A binder for this site has to solve a mixed chemical problem: it must cover greasy methionine, leucine and aromatic side chains while also satisfying the charged and polar groups beside them. Burying the first kind is generally rewarded, whereas burying the second without a partner is costly. The target is ribosomal RNA large subunit methyltransferase H from Desulfobulbales, possibly a single domain of it, and the binder is a helical minibinder of 67 residues.

Target sequence: MHITILVPGKTKESYIREGTADFLKRLNRYTKASLVEVKMKGRAAKTGDKELEADLLLSRLPPASYLVALDPQGTSMTSEQFAATLADLENRGTRAMTFIIGGPAGLSAGVVGRADLVFSLSRMTFTHDMARLLLAEQLYRAYTINAGSGYHK

Starting binder: SEPTRAELRQAVAYYLRLARLMEKKGLSPEAYEKFHEQFLKIFAEFLKGEGDFDKNFKKLLEEAEKS

Predicted complex (target, then binder):
Amino acid sequence: MHITILVPGKTKESYIREGTADFLKRLNRYTKASLVEVKMKGRAAKTGDKELEADLLLSRLPPASYLVALDPQGTSMTSEQFAATLADLENRGTRAMTFIIGGPAGLSAGVVGRADLVFSLSRMTFTHDMARLLLAEQLYRAYTINAGSGYHK
Amino acid sequence: SEPTRAELRQAVAYYLRLARLMEKKGLSPEAYEKFHEQFLKIFAEFLKGEGDFDKNFKKLLEEAEKS
């Protein structure tokens, strides 16, 4: 499985960026995973227009990738349910997944409509940068669950 | 009021400490979900400027340590 986390712009806070990188490094022990920070340019950068943002994000979508849109109104899962979803996709032959996180204005309806799965990390309020860290941690946990890792003492 | 950058940095540090603690202790899936959801609740309150986030995160970490 090749996992891409596709996000608009750089992760601003160094400790969020470092924490996200650490979980991705751990996740890479199980599967190929990367964070792709798409540079917001021109009017997309100045206005925060989620339609212009969507165009730039989708231009970077890997071909033939299973698309997961992160949206507070999406499907909520426990860590075990999320792990089972990933395992089922792998068993059905999915080889690439892209998790797309919006900016402060959220994802456009067009992006959400194109997604193969609309997923909610939490219905509670958190920043879009914090969502990057939370997703990296949840992906890492899902892969440890599926590996049956012995992190029990 | 909105949290400062220093307060946000501290809240994220609490998250990383909690995540590492839960992994190291090998908590059951149910216990993990409980503490993770409690963190997100405290964090949402923190973003609204509500509650004593430092006290609440410290208490959450103490509870996770005892599990």
């Amino acid at each position: 499985m090749h996992i891409t986390i596709l996000v608009p712009g750089k992760t601003k806070e160094s400790y969020i960026r470092e924490g996200t990188a650490d979980f991705l490094k751990r996740l890479n022990r199980y599967t190929k995973a990367s964070l792709v920070e798409v540079k917001m340019k021109g009017r997309a950068a100045k206005t925060g227009d989620k339609e212009l943002e969507a165009d730039l994000l989708l231009s970077r979508l890997p071909p033939a990738s299973y698309l997961v849109a992160l949206d507070p109104q999406g499907t909520s899962m426990t860590s075990e349910q999320f792990a089972a979803t990933l395992a089922d996709l792998e068993n059905r032959g999915t080889r690439a997944m892209t998790f797309i996180i919006g900016g402060p204005a959220g994802l456009s309806a067009g992006v959400v409509g194109r997604a193969d799965l609309v997923f909610s990390l939490s219905r509670m309020t958190f920043t879009h940068d914090m969502a990057r860290l939370l997703l990296a941690e949840q992906l890492y946990r899902a892969y440890t669950i599926n590996a049956g890792s012995g992190y029990h003492k | 009021s909105e949290p400062t950058r220093a307060e946000l940095r501290q809240a994220v540090a609490y998250y990383l400490r909690l995540a590492r603690l839960m992994e190291k202790k090998g908590l059951s899936p149910e216990a993990y979900e409980k503490f993770h959801e409690q963190f997100l609740k405290i964090f949402a309150e923190f973003l609204k400027g509500e509650g004593d986030f430092d006290k609440n995160f410290k208490k959450l970490l103490e509870e996770a340590e005892k599990s």

All structures and binding effects here are model predictions and should not be mistaken for experimental findings.

The binder meets the target with its first two helices. Residues belong to the binder unless marked as the target's, which matters because the two chains can share a label, such as Y15. Each mutant is built from, and compared with, the working design, meaning the best one so far.

The first mutant combines E33→G and F43→W in helix 2. E33 lies against target T78 and hydrogen-bonds to target S79, while F43 rests on target F126 and M130. From what the model says, the pair likely diminishes binding greatly, so it is dropped. W43 keeps both partners, but neighboring F39 and L47 lose their hydrophobic contacts, and G33 holds nothing. Lost hydrogen bonds, a helix loosened by glycine and an oversized ring could each contribute.

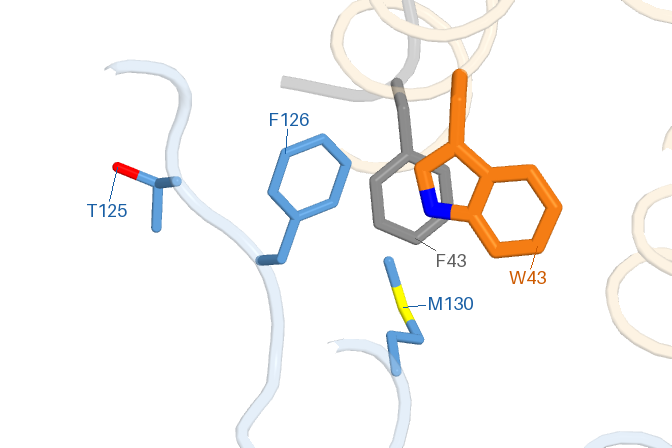
F43→W beside target T125, F126 and M130, with the old side chain gray, the new one orange and target residues blue. Here and below, any dashes link polar atoms that lie close in one sampled model; a bond that most other predictions lack is treated as absent in the text.

In helix 1, R5→Y and R9→F exchange two arginines for aromatic rings. R5 forms a salt bridge with target E13, and R9 leans on target Y15. If these are introduced, the predicted verdict is severe impairment, and neither is kept. The model cannot place this mutant reliably, so any explanation is tentative, though tyrosine cannot replace the charge pairing.

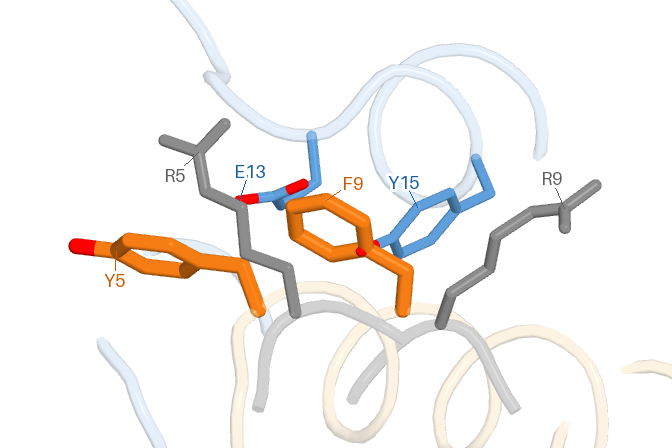
R5→Y and R9→F near target E13 and Y15, with the mutant laid onto the earlier design's pose.

F43→W returns with L27→D, which alters a loop residue that has no lasting target contact. Seemingly, this mutant's predicted affinity is far lower, and it is discarded. Its position on the target is again uncertain. Tryptophan is common to two poor mutants, which raises suspicion, but it is never tested alone.

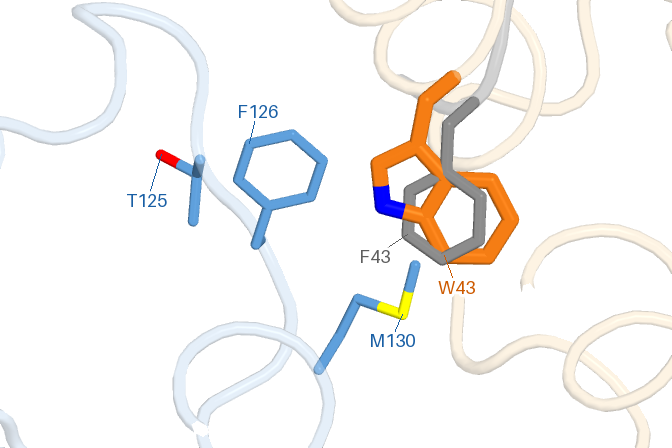
F43→W near target T125, F126 and M130.

G26→R changes another loop residue that does not engage the target, and F43→Y adds a hydroxyl to the ring against target F126 and M130. Given these replacements, the binder is predicted to bind better, and this becomes the working design. Y43 retains the same partners and R26 finds no stable one, although R20 no longer sits near the like-charged target R26. Tyrosine plausibly preserves the fit while offering water a polar edge, but the contacts do not clearly explain the gain.

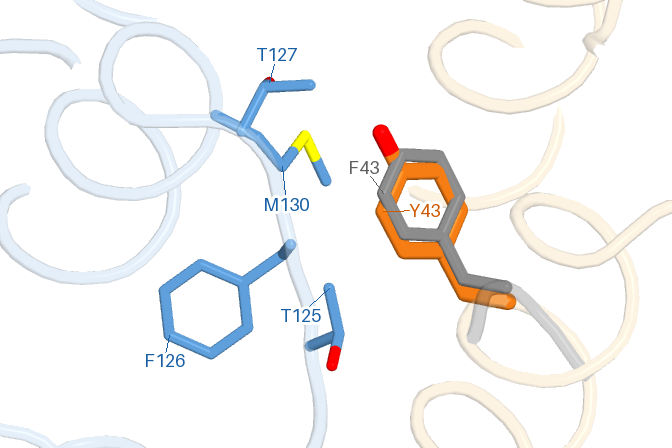
F43→Y among target T125, F126, T127 and M130.

Next come P29→H and F46→L in helix 2, where P29 touches target E80 and F46 makes no regular contact. Predicted binding rises, and both are carried forward. H29 still meets target E80, but also reaches target I145 and hydrogen-bonds to target R141, which proline's side chain cannot do. L46 stays out of the interface. The histidine offers the more visible explanation, though the two effects are not separated.

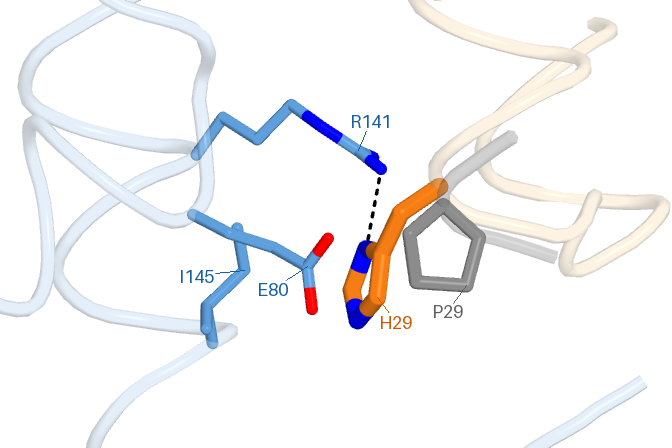
P29→H with target E80, R141 and I145.

Y32→K and L47→I act near opposite ends of helix 2. Y32 hydrogen-bonds to target E137 and Q138 and lies against target R141; L47 covers target T125, F126 and T127. The model says binding is likely much diminished, so the working design stands. K32 only grazes target R141 and Y151, and I47 only brushes target T127. Lysine apparently cannot reproduce the ring's placement of a hydroxyl, and isoleucine's branching close to the backbone may spoil its reach.

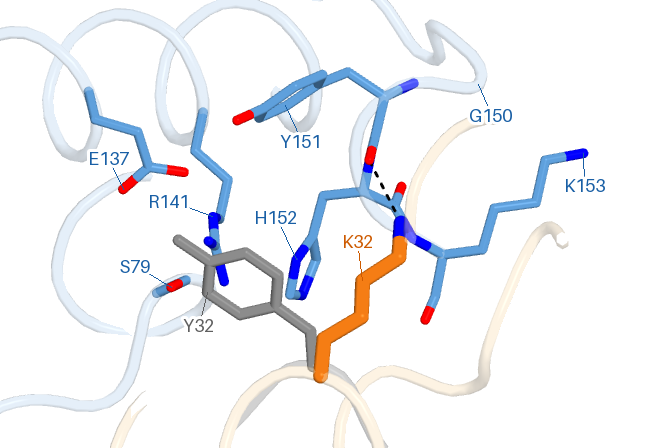
Y32→K amid target S79, E137, R141 and the G150 to K153 segment.

A19→T and L27→V modify two marginal contacts, with target F23 and K153 respectively. The predicted verdict is improvement, and both join the working design. In helix 1, T19 now fits against target F23 and E137, while the backbone of V27 hydrogen-bonds to that of target K153. Threonine, with a methyl and a hydroxyl, seems suited to a spot between a ring and a carboxylate, though the loop may matter as much.

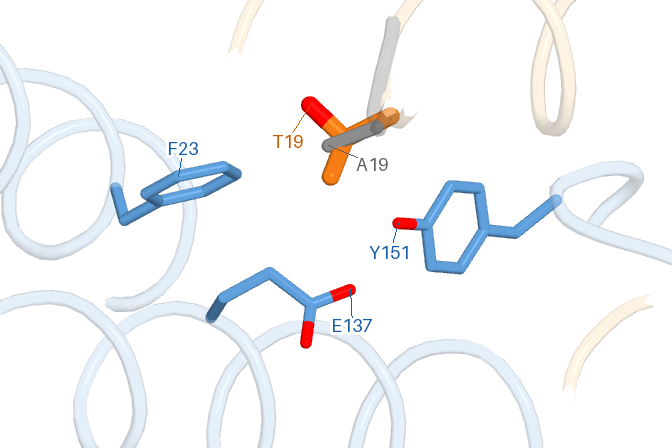
A19→T beside target F23, E137 and Y151.

V12→W and E23→F put large rings into helix 1. V12 touches target Y15, while E23 forms a salt bridge with target R26, hydrogen-bonds to target Y140 and meets target Y151. Predicted affinity appears far lower, and the pair is abandoned. No trustworthy binding arrangement emerges. Crowding at position 12 and the loss of polar partners at 23 are both reasonable guesses.

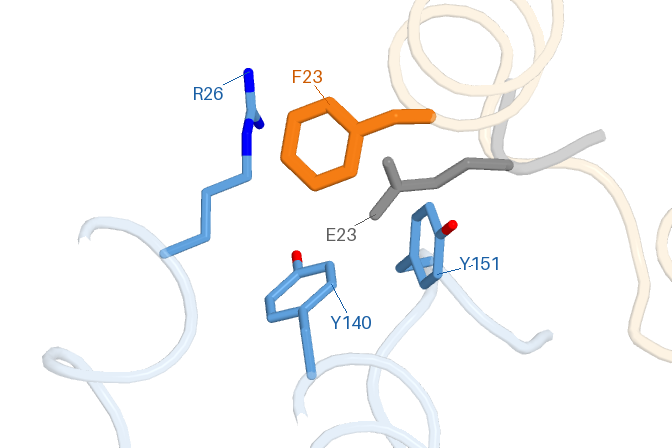
E23→F near target R26, Y140 and Y151.

R20→Q removes a positive charge that is again close to target R26, and F39→L shrinks a side chain resting on target M130. With these, the binder is predicted to bind worse, so they are left behind. Neither new residue keeps hold of the target. Since relieving repulsion ought to help, the lost contact with the methionine is the more plausible cost.

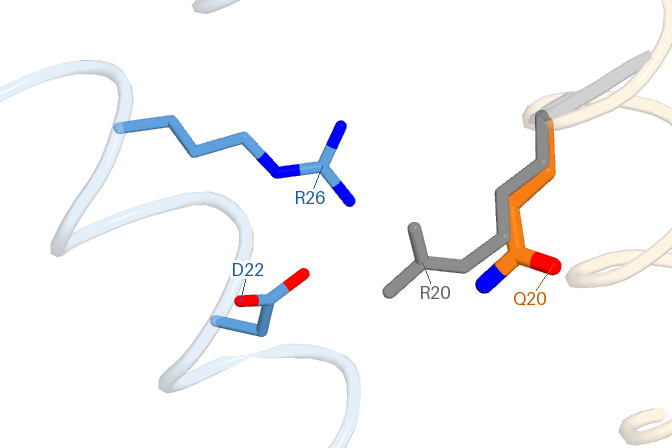
R20→Q near target D22 and R26.

R20→H addresses the same arginine, accompanied by K41→E, which reverses the charge of a residue touching target M124. Predicted binding stays about level, and the working design is unchanged. H20 has no regular partner, while E41 still meets the methionine, probably through its methylene groups. That R20 can go without evident cost strengthens the case against F39→L in the previous mutant.

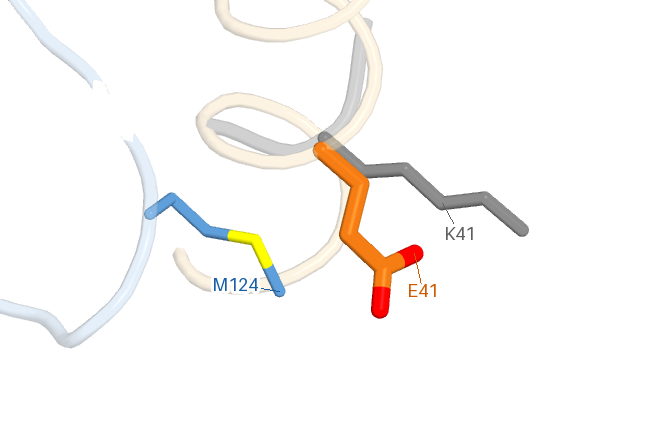
K41→E against target M124.

L40→M and A44→L alter the middle of helix 2, where L40 contacts target L134 and A44 just reaches target T125. According to the model, they likely diminish binding, and they are not retained. M40 spreads across target M124, F126 and L134, and L44 meets target M124. However, binder Y15 loses target M130 and L47 loses target F126. Added bulk may gain local contact at the expense of how the helices sit.

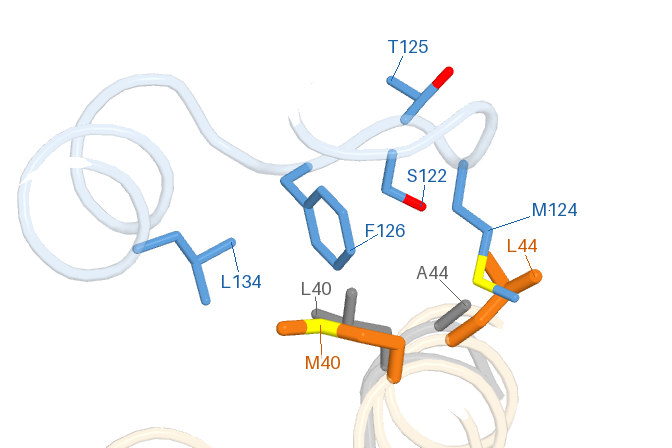
L40→M and A44→L among target S122, M124, T125, F126 and L134.

R26→G and H29→N revisit earlier replacements. In the working design, R26 now lies along target G150, H152 and K153 with hydrogen bonds to the backbone there, and H29 touches target E80, I145 and H152. The predicted verdict is essentially no change, so R26 and H29 remain. G26 gives up its contacts, while N29 hydrogen-bonds to target E80 and R141. Asparagine may be an adequate polar substitute, or gains and losses may cancel.

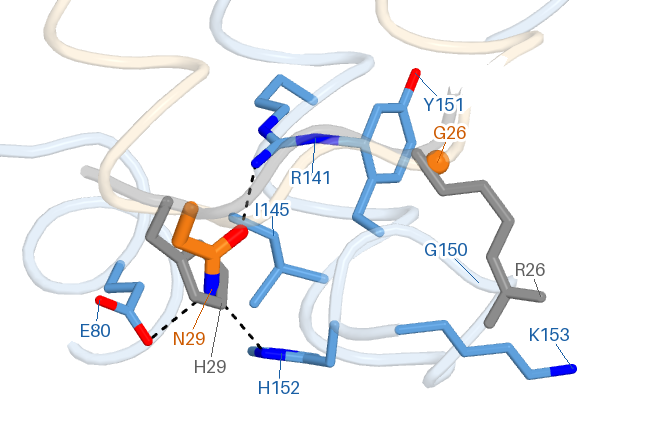
H29→N and R26→G near target E80, R141, I145 and G150 to K153.

R26→G is then paired with K41→E, altering the contacts with the target's C-terminal tail and its M124. Predicted affinity seems about the same, and neither is adopted. G26 again lets go of the tail, and E41 keeps the methionine. The arginine's contacts thus look dispensable, hinting that F43→Y supplied the earlier gain, although the binder has changed since then.

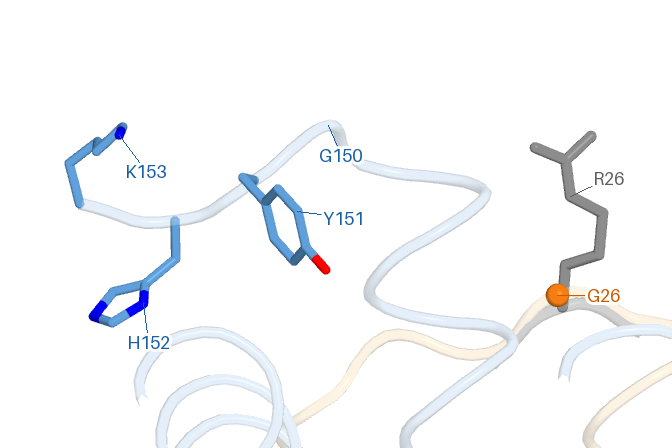
R26→G beside target G150, Y151, H152 and K153.

R5→A truncates the arginine paired with target E13, and F39→M replaces the ring against target M130. Given both, the binder is expected to bind far worse, and the mutant is set aside. A5 merely skims target Y15, and M39 skims target L134. Every mutant lacking R5 or F39 has fared poorly, suggesting that the salt bridge and the ring matter, though neither loss is isolated.

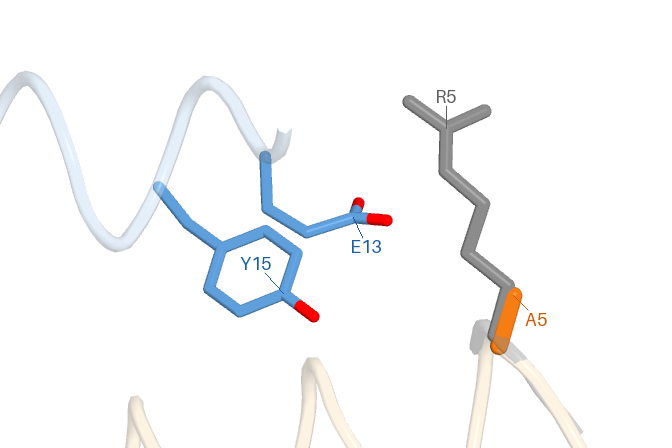
R5→A near target E13 and Y15.

E33→Q neutralizes the residue hydrogen-bonded to target S79, and Y43→D puts a carboxylate where a ring meets target F126 and M130. Predicted binding drops steeply, so the working design holds. Q33 still touches target T78 but loses the hydrogen bonds, and D43 makes only glancing contact with target T125 and F126. A short, charged side chain is probably ill suited to this oily patch, and glutamine may be a weaker acceptor than glutamate.

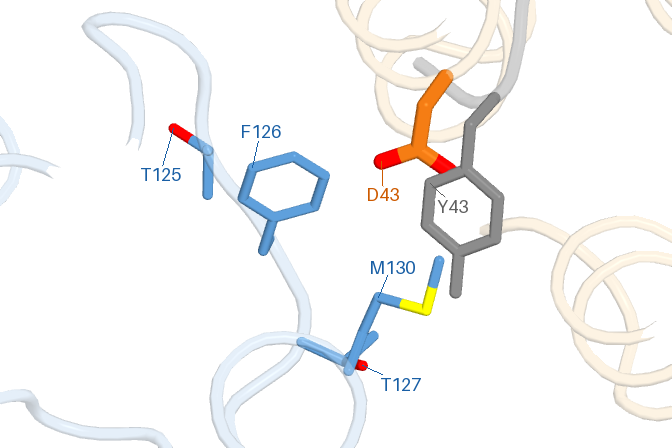
Y43→D near target T125, F126, T127 and M130.

L8→H changes a helix 1 residue at the fringe of target Y15, while F53→A trims a helix 3 residue outside the interface. From what the model says, the pair likely enhances binding, and both are kept. H8 lies against target Y15 and hydrogen-bonds to it, and R5 now touches it too. Histidine's polar ring plausibly complements tyrosine. A53 makes no contact, but could act indirectly, since L40 and A44 gain contacts with target M124 and T125.

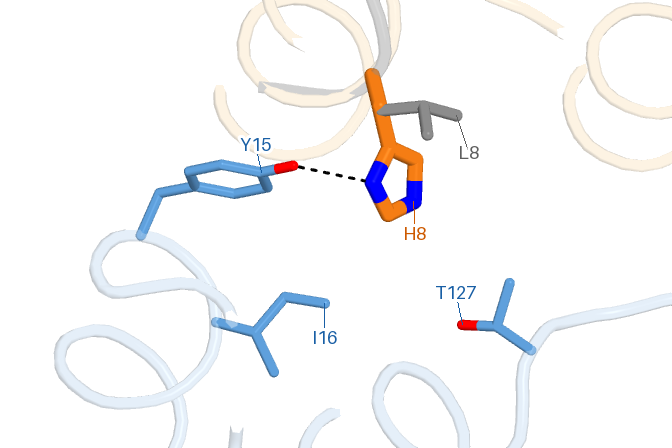
L8→H with target Y15, I16 and T127.

V12→I lengthens a side chain against target Y15 and I16, and E23→V replaces the glutamate bonded to target R26 and Y140. The predicted verdict is impairment, and the pair is dropped. I12 keeps its partners and adds target M130, whereas V23 scarcely reaches the arginine or tyrosine. As with E23→F, removing the carboxylate is a likely cost, though position 12 changes in both mutants.

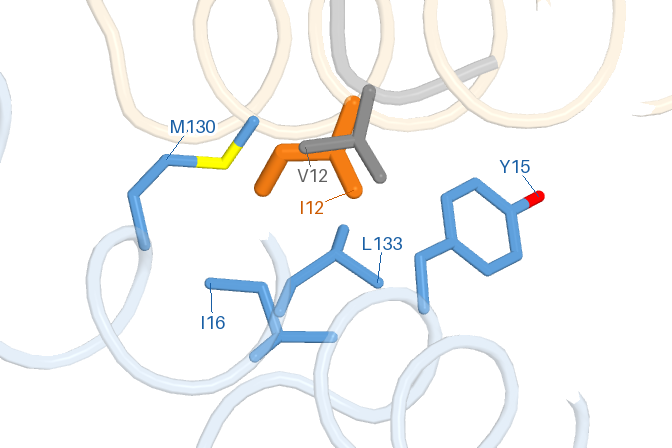
V12→I among target Y15, I16, M130 and L133.

H29→D and E33→D place aspartates early in helix 2. H29 currently contacts target E80, I145 and H152 and hydrogen-bonds to target R141; E33 holds target T78 and S79. Predicted affinity is seemingly about the same, and the working design stays. D29 forms a salt bridge with target R141 but sits near the like-charged target E80, effects that may offset each other. D33 preserves the hydrogen bonds to target S79, suggesting that the carboxylate matters more than its reach.

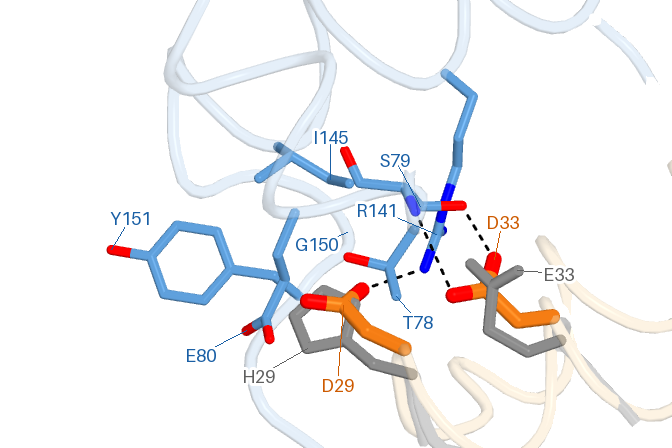
H29→D and E33→D near target T78, S79, E80, R141, I145, G150 and Y151.

The best design overall carries L8→H, A19→T, G26→R, L27→V, P29→H, F43→Y, F46→L and F53→A. It is predicted to bind far better than the starting binder, with a confidently modelled interface.

Final binder: SEPTRAEHRQAVAYYLRLTRLMEKKRVSHEAYEKFHEQFLKIYAELLKGEGDADKNFKKLLEEAEKS

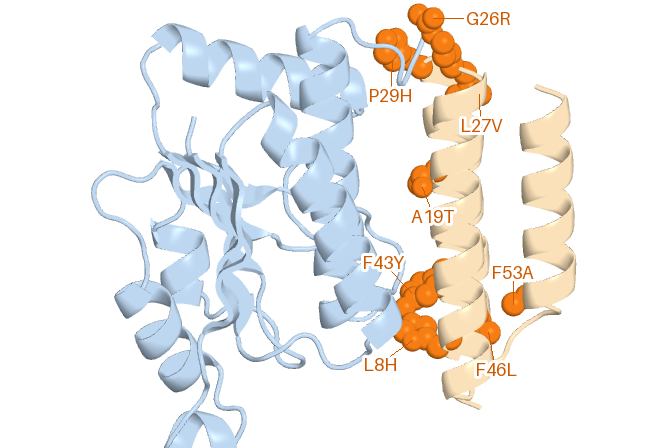
The whole final complex, with the target pale blue, the binder pale orange and side chains that differ from the start as orange spheres.

Because replacements came in pairs, the preferences at single positions remain inferences. Over the hydrophobic patch of target M124, F126, M130 and L134, the predictions favor F39, L40, tyrosine at 43 and L47, with a small residue at 44. Binder Y15 and L16 also lie in the interface but are never varied. Around target Y15, the favored set is histidine at 8, arginine at 9 and a compact hydrophobic residue at 12.

The target's polar groups appear to want specific partners: R5 for target E13, E23 for target R26 and Y140, Y32 for target E137 and Q138, and a carboxylate at 33 for target S79. Threonine suits position 19, and position 29 accepts histidine, asparagine or aspartate, each able to bond to target R141. Positions 20, 26 and 41 look tolerant. The predictions argue against trading these polar partners for hydrophobic side chains, giving up the ring at 39, putting charge at 43, or forcing in tryptophan at 12 or 43.